# Tuning an antibody Fv against a PTS sugar transporter subunit IIA

The target, PTS sugar transporter subunit IIA from Lactobacillaceae: MKDYETRDNLFRSICNELENKHVIKKNFVEQLEEREKVSSTAFGRVAIPHSLQMDALKTQGYIALSPKGIKWGDNENEVNLVFLLAVNKNNKSSYRNIFDDLSQIAVDPKNIVLLIHTKTYKEFIDKLASLL

The starting Fv: VH: EVKLHQSGAELVNPGASVKISCKAPGYLFGYPSTEWVKQRPGHGLEWIGEIFPFFGFINYNEKFKDKATFTADTSSNTAYMQLSSLTSDDSAVYYCAKLRDGYWGQGTTVTVSS VL: DIELTQSPSSMYASLGERVTITCKASQDVSIRLNWFQQKPGKSPKTLIYHATKLQDGVPSRFSGSGSGQDYSLIISSLEFEDMGIYYCLQRNSLPFTFGGGTKLELK

Co-folded model of the target and the binder:
């Protein structure tokens, strides 16, 4: 897992990787920034950055876990868990269910505590699935 | 218990519009969606659609896409549904809901005079 | 649209009786099936979500079961306050749809 100090560092690093994998278009970082200007996608210790356009080439999530915290924009909020979503809006039932499930996990601080104490990607994914 | 609070009953003329509000606690408003449901005796319950104010998208039931318009005001934690070109078929009780979490508003009765 | 068929449409039951209400979906709804109760003049109250999970504040006499297309709501021992209309709701595929309801009355 990479160590990110700020939201902007996280956006730049992840979007470069997703673009290289042909998941997103080049303007996705600008879309993420545009969405954050409307209101922060952070909710307590979790953030769910996404675009309003939902015009990614593929639907794919990227998970960042930072026990030390990531400074989330100018409001000095720190998040420990980021679900960055690239969404292709071809199937409304599918992507709305993803947002519905992730928001359910994010609103309960106990879920975040459980997830940040996992030690491997597999342990994290297994724990995440059990919370759904 | 968490409650969704809706605006009061409306008596309106045919052809007019009405706008129903639904206020939620701040921690609930953006997560999950706010959904809207129509209930008439003899016609059961119908899902009108949903708005995800935090994620910035809307899903309408196709039956209502030309009848209902959803908006939201994140500064006041309030979702809105506007019903346009009202007819007697639009007379019903309308609920806002967060159906995944099991929360329902108290309902808003809309009566379209004949 | 996914059609939900509830059975029975109405029933009478005695206090203490075990009551079972069924909901059959026209397609697989993958346990994204909720049950709620509505009393006359009142807003609905959710009882069960994800087919089997009891909503907070709902008495343990309520339970849900099922998968795929076939789901049941069970009241293990009927209480007076359980009178009302019961609905199933699928939240798997848009548009979300409701069952026609089951009216439960005291015998």
């Amino acid at each position: 897992m990479k160590d990110y100090e700020t939201r902007d560092n996280l956006f730049r690093s992840i979007c470069n990787e997703l673009e290289n994998k042909h998941v997103i278009k080049k303007n996705f970082v600008e879309q993420l920034e545009e969405r954050e200007k409307v209101s922060s996608t952070a909710f307590g210790r979790v953030a769910i950055p996404h675009s309003l356009q939902m015009d990614a080439l593929k639907t794919q999530g990227y998970i960042a876990l930072s026990p030390k915290g990531i400074k989330w924009g100018d409001n000095e909020n720190e998040v420990n868990l980021v679900f960055l979503l690239a969404v292709n809006k071809n199937n409304k039932s599918s992507y709305r269910n993803i947002f519905d499930d992730l928001s359910q996990i994010a609103v309960d601080p106990k879920n975040i505590v459980l997830l940040i104490h996992t030690k491997t990607y597999k342990e994290f994914i297994d724990k995440l699935a059990s919370l759904l | 218990e968490v409650k969704l609070h809706q605006s009061g009953a409306e008596l309106v003329n045919p052809g007019a519009s009405v706008k129903i509000s639904c206020k939620a606690p701040g921690y609930l408003f953006g997560y999950p969606s706010t959904e809207w449901v129509k209930q008439r005796p003899g016609h059961g319950l119908e899902w009108i659609g949903e708005i995800f104010p935090f994620f910035g998208f809307i899903n309408y039931n196709e039956k209502f896409k030309d009848k209902a318009t959803f908006t939201a005001d994140t500064s006041s934690n309030t979702a809105y549904m506007q019903l346009s070109s009202l007819t007697s078929d639009d007379s019903a009780v309308y609920y806002c809901a967060k159906l995944r979490d099991g929360y329902w508003g108290q309902g808003t009765t809309v009566t379209v005079s004949s | 649209d996914i059609e939900l068929t509830q059975s029975p449409s109405s029933m009478y039951a005695s206090l203490g009786e075990r009551v079972t209400i069924t909901c059959k979906a026209s397609q697989d709804v993958s346990i994204r099936l909720n049950w709620f109760q509505q009393k006359p003049g009142k807003s609905p109250k959710t009882l069960i979500y994800h087919a089997t999970k009891l909503q907070d504040g709902v008495p343990s006499r309520f339970s849900g079961s099922g998968s795929g297309q076939d789901y049941s709501l069970i009241i293990s021992s009927l209480e007076f306050e359980d009178m009302g209309i019961y609905y199933c709701l699928q939240r798997n595929s848009l548009p979300f749809t409701f069952g026609g309801g089951t009216k439960l009355e005291l015998k």

Residues are numbered sequentially along each chain. The target site combined a helical stretch, bearing charged R96, D100 and D101 and nonpolar F99 and V107, with strand residue I48 and loop residues F43, H50 and M54. All structures and outcomes here were computed, and none was measured experimentally.

## 1. Heavy-chain F52G/light-chain R32E

In the starting Fv, the first reference, heavy-chain F52 lay against target R96, while light-chain R32 touched target N97 and paired with D101. The swaps were predicted to be neutral and were not kept. Neither new residue held a steady contact, but a new hydrogen bond from heavy-chain S33 to target R96 may have compensated.

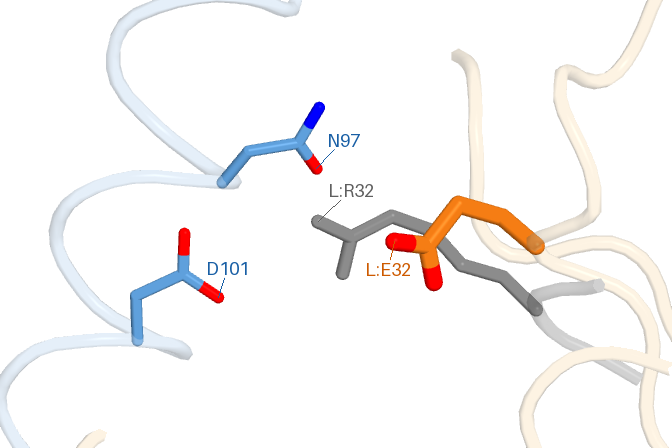
Light-chain R32E beside target N97 and D101, with the old side chain gray, the new one orange and target residues blue. These views use one predicted model apiece and draw its polar contacts as dashes; the text goes by what most predictions agree on, which may be fewer bonds.

## 2. Light-chain L94I

L94, in CDR-L3, rested on target K92, S93 and R96, with a backbone hydrogen bond to S93. The modelled interface improved, and this mutant became the reference. Isoleucine kept the same contacts, so the benefit may have been indirect: light-chain R91, for example, no longer sat near the like charge of target R96.

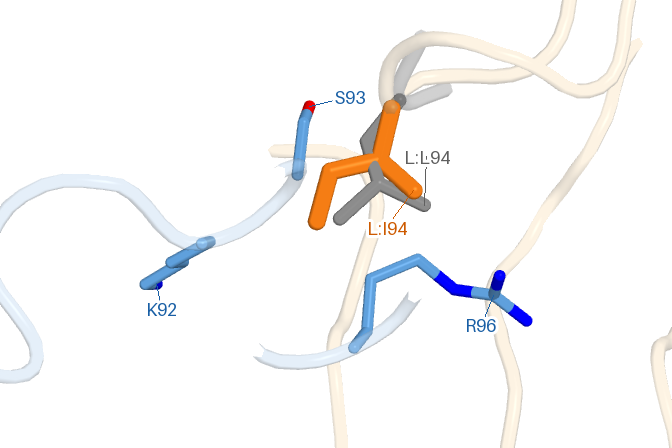
Light-chain L94I with target K92, S93 and R96.

## 3. Light-chain I94M

Methionine replaced the isoleucine touching target K92, S93 and R96. The swap was predicted to be damaging, so I94 stayed. M94 kept the backbone hydrogen bond but stopped packing against S93, suggesting that a flexible, unbranched side chain fitted less snugly.

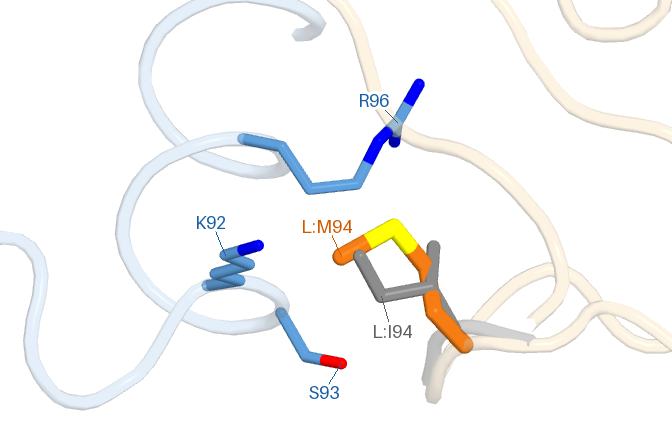
Light-chain I94M with target K92, S93 and R96.

## 4. Heavy-chain Y31L/F57L

Y31 in CDR-H1 touched target F43 and V107, and F57 in CDR-H2 touched target M54, Y95, R96 and F99. The pair was predicted to be beneficial and joined the reference. L31 added packing against target S103 and A106 and a backbone hydrogen bond to S103, while L57 gave up R96. Smaller hydrophobic side chains may have let the loops settle closer, though neither swap was tested alone.

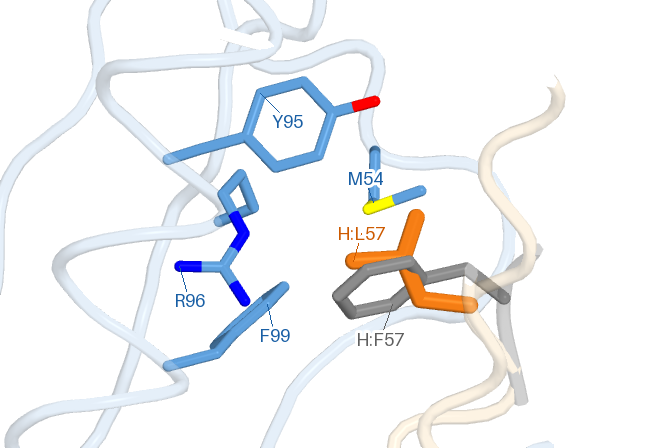
Heavy-chain F57L with target M54, Y95, R96 and F99.

## 5. Heavy-chain R100H

R100, in CDR-H3, formed salt bridges with target D100 and D101 and a hydrogen bond with Q104. Histidine was predicted to be tolerated, leaving the reference unchanged. The bridges disappeared, but H100 still bonded to target Q104, and heavy-chain D101 now did too, perhaps offsetting the loss.

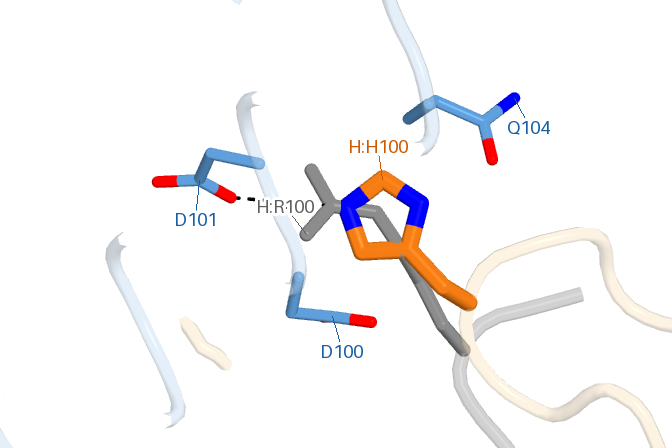
Heavy-chain R100H with target D100, D101 and Q104.

## 6. Heavy-chain S33I

S33, in CDR-H1, only grazed target R96. The modelled interface held level, and serine stayed. Isoleucine reached target D100, but heavy-chain R100 lost its salt bridge to that residue, possibly cancelling the gain.

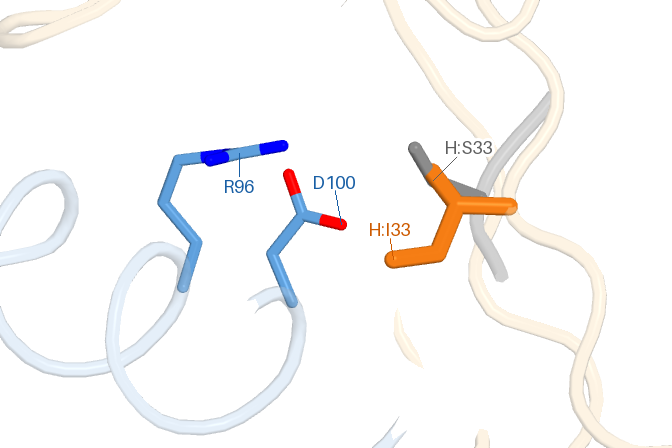
Heavy-chain S33I with target R96 and D100.

## 7. Heavy-chain S33V/F55Y

S33 lay at the edge of target R96, while F55 in CDR-H2 nestled against target I48, H50 and F99. This mutant was predicted to be neutral and was set aside. Valine made little contact. Tyrosine preserved the ring's packing and added hydrogen bonds to target S103 and the F99 backbone, which may only have repaid the cost of burying its hydroxyl.

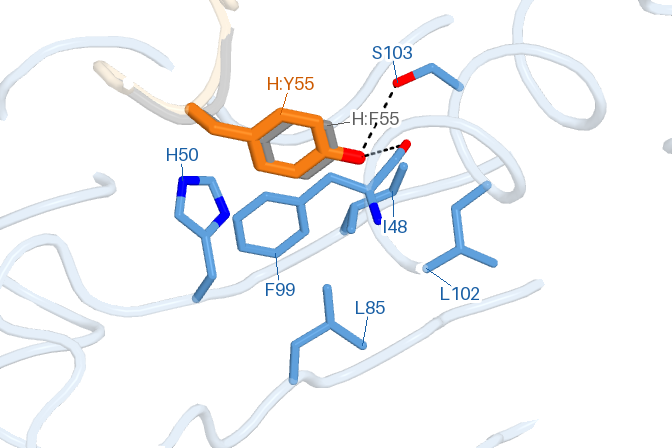
Heavy-chain F55Y with target I48, H50, F99 and S103.

## 8. Heavy-chain L31Y/F55Q

L31 contacted target F43, S103, A106 and V107, and F55 covered target I48, H50 and F99. The modelled interface deteriorated sharply, and both swaps were dropped. Y31 lost A106 and the backbone bond to S103; Q55 gained a backbone bond to H50 but lost I48. A polar amide probably suited this largely hydrophobic patch poorly, although the tyrosine may have shared the blame.

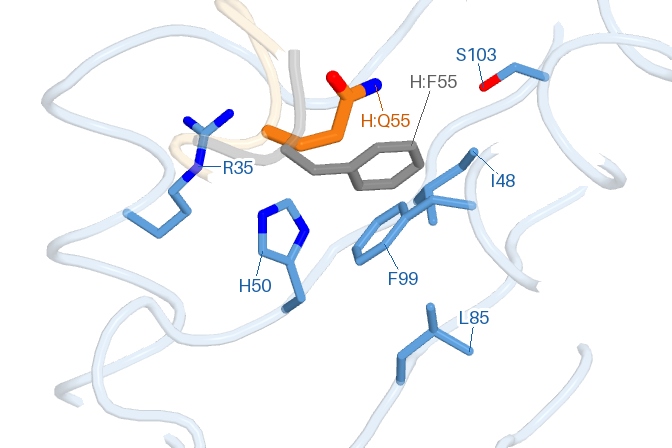
Heavy-chain F55Q with target I48, H50, L85 and F99.

## 9. Heavy-chain L57I/N59K

L57 sat against target M54, Y95 and F99, while N59 skimmed target K92, Y95 and R96. The swaps were expected to hurt and were discarded. I57 kept its partners and K59 hydrogen-bonded to Y95, but light-chain I94 lost its contact with K92 and its bond to target S93. Added positive charge near K92 and R96 may have unsettled this edge.

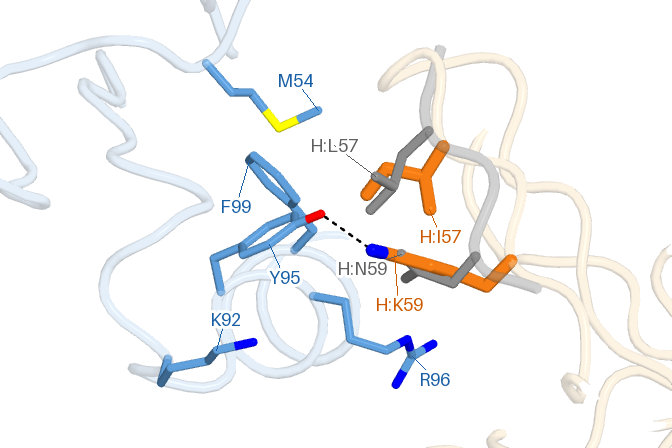
Heavy-chain L57I/N59K with target M54, K92, Y95, R96 and F99.

## 10. Heavy-chain F52R

F52, in CDR-H2, now touched target R96, F99 and D100. Arginine was predicted to be deleterious, so phenylalanine remained. R52 formed a salt bridge with D100 as heavy-chain R100 lost its own, and it approached the positive target R96. In these surroundings, it apparently traded one bridge for another while adding repulsion.

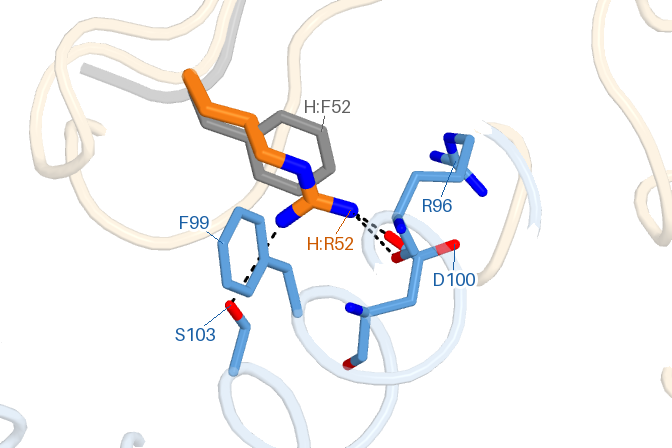
Heavy-chain F52R with target R96, F99, D100 and S103.

## 11. Heavy-chain L31W/F55Y

These swaps replaced the leucine on target F43, S103, A106 and V107 and the phenylalanine on target I48, H50 and F99. The modelled interface deteriorated, and the reference stood. Y55 kept its packing, whereas W31 lost A106 and the backbone bond to S103. Because F55Y had been tolerated in mutant 7, the bulky tryptophan was the likelier cause.

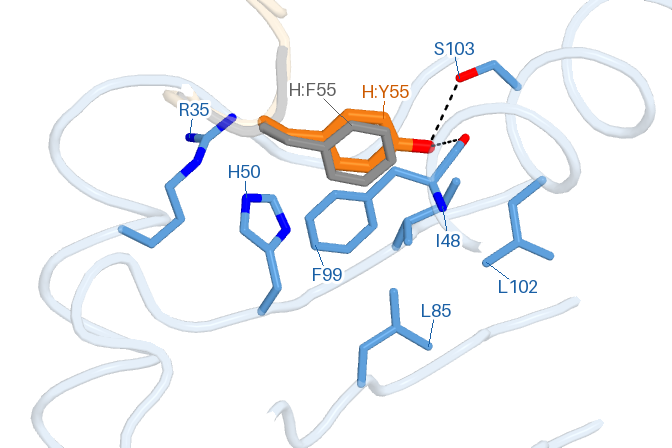
Heavy-chain F55Y with target I48, H50, F99 and S103.

## 12. Light-chain F96G

The ring of F96, in CDR-L3, leaned on target R96. Its removal was predicted to be tolerated but was not carried forward. Glycine made no lasting contact, yet heavy-chain E35 gained a salt bridge to R96 and heavy-chain E50 packed against it, plausibly standing in for the ring.

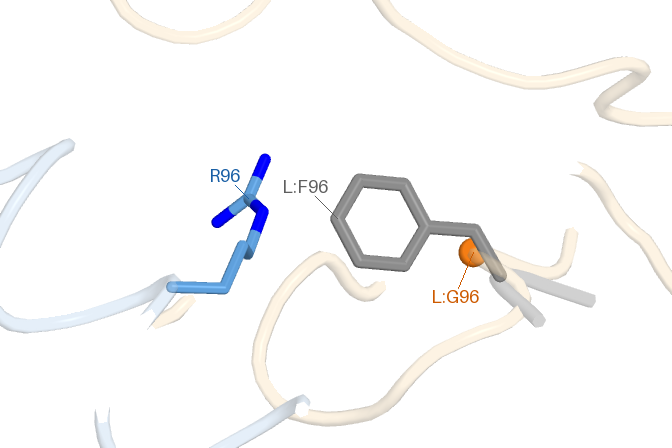
Light-chain F96G with target R96.

## 13. Heavy-chain F52R/light-chain F96P

Both phenylalanines touched target R96, and heavy-chain F52 also met target F99 and D100. Together the swaps were predicted to be neutral, and neither was kept. R52 again paired with D100 near R96, which proline scarcely reached. Since F52R alone had been unfavorable, removing the light-chain ring may have given R96 room to accommodate it.

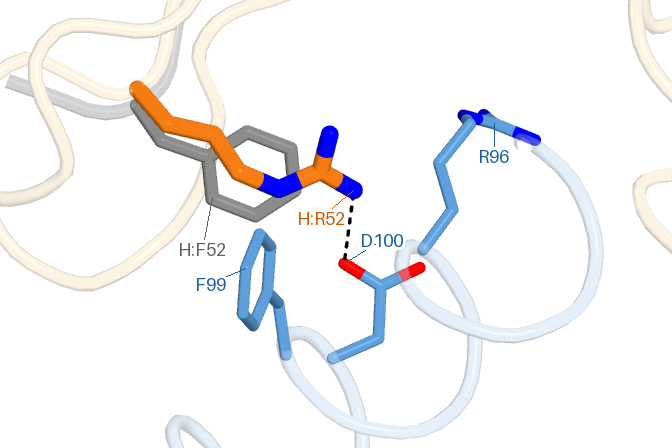
Heavy-chain F52R with target R96, F99 and D100.

## 14. Heavy-chain E35Y

E35, in CDR-H1, had no stable target contact in the reference. The modelled interface neither improved nor deteriorated, and glutamate stayed. Tyrosine likewise found no steady partner, suggesting a peripheral position, although heavy-chain R100 lost its bonds to target D100 and Q104.

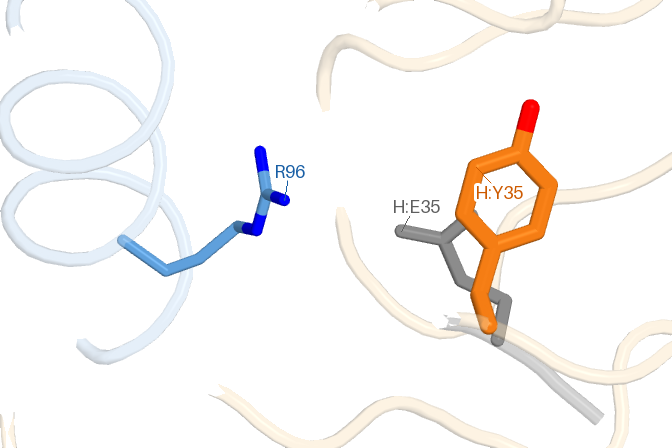
Heavy-chain E35Y with target R96.

## 15. Heavy-chain S33H

Histidine replaced the serine that brushed target R96. The swap was predicted to be advantageous and entered the reference. H33 only grazed target R96 and D100, so its own contacts did not explain the gain. It may have repositioned CDR-H2, where heavy-chain F52 reached target S103, heavy-chain L57 reached R96, and heavy-chain F54 gained a backbone bond to target H50.

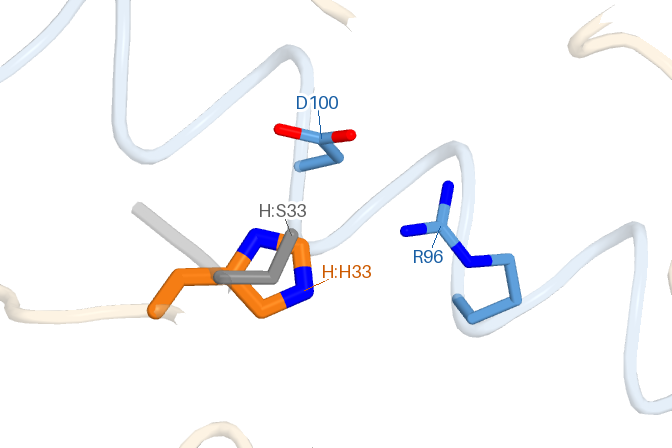
Heavy-chain S33H with target R96 and D100.

## 16. Heavy-chain F52L/G56S

F52 now rested on target F99 and S103, while G56 lay just within reach of target L52 and M54. The pair was predicted to be damaging and was rejected. Both new residues made only glancing contacts. Lost ring packing or lost glycine flexibility could each have been responsible.

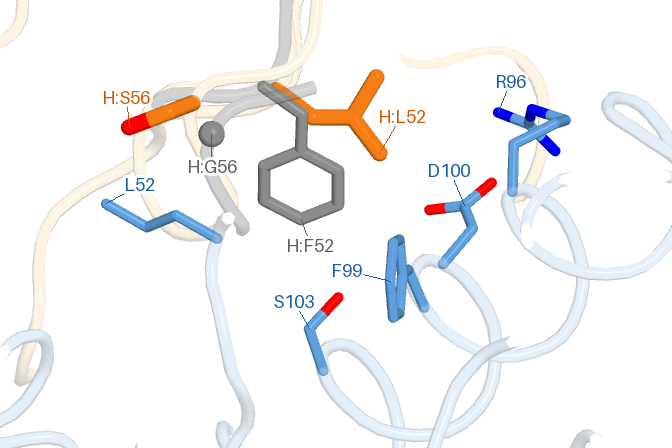
Heavy-chain F52L/G56S with target L52, R96, F99 and S103.

## The final design and what the target wants

Mutant 15 was the best overall, carrying heavy-chain Y31L/S33H/F57L and light-chain L94I. Its interface was confidently modelled and predicted to be far better than the starting one.

The final Fv: VH: EVKLHQSGAELVNPGASVKISCKAPGYLFGLPHTEWVKQRPGHGLEWIGEIFPFFGLINYNEKFKDKATFTADTSSNTAYMQLSSLTSDDSAVYYCAKLRDGYWGQGTTVTVSS VL: DIELTQSPSSMYASLGERVTITCKASQDVSIRLNWFQQKPGKSPKTLIYHATKLQDGVPSRFSGSGSGQDYSLIISSLEFEDMGIYYCLQRNSIPFTFGGGTKLELK

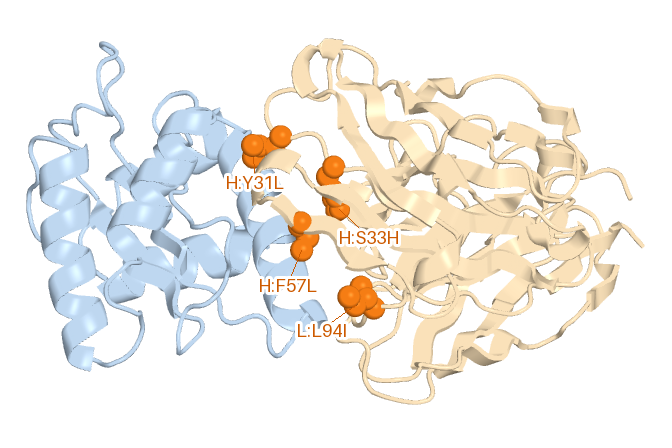
The final complex, with the target pale blue, the binder pale orange and side chains that differ from the start as orange spheres.

The predictions favor a hydrophobic center, with heavy-chain rings at 52, 54 and 55 covering target F43, I48, H50 and F99. Around it they favor branched aliphatic residues: heavy-chain L31 toward target V107, heavy-chain L57 toward target Y95, and light-chain I94 on target K92, S93 and R96. Histidine was the best residue tried at heavy-chain 33.

Complementary charges completed the modelled interface. Heavy-chain E50 paired with target R96, heavy-chain K98 with target D100, and heavy-chain R100 and light-chain R32 with target D101, although both arginines appeared replaceable.

The predictions disfavor methionine at light-chain 94 and a lone arginine swap at heavy-chain 52. On the weaker evidence of paired swaps, they also disfavor large aromatics at heavy-chain 31, glutamine at 55, and the heavy-chain combinations L57I/N59K and F52L/G56S.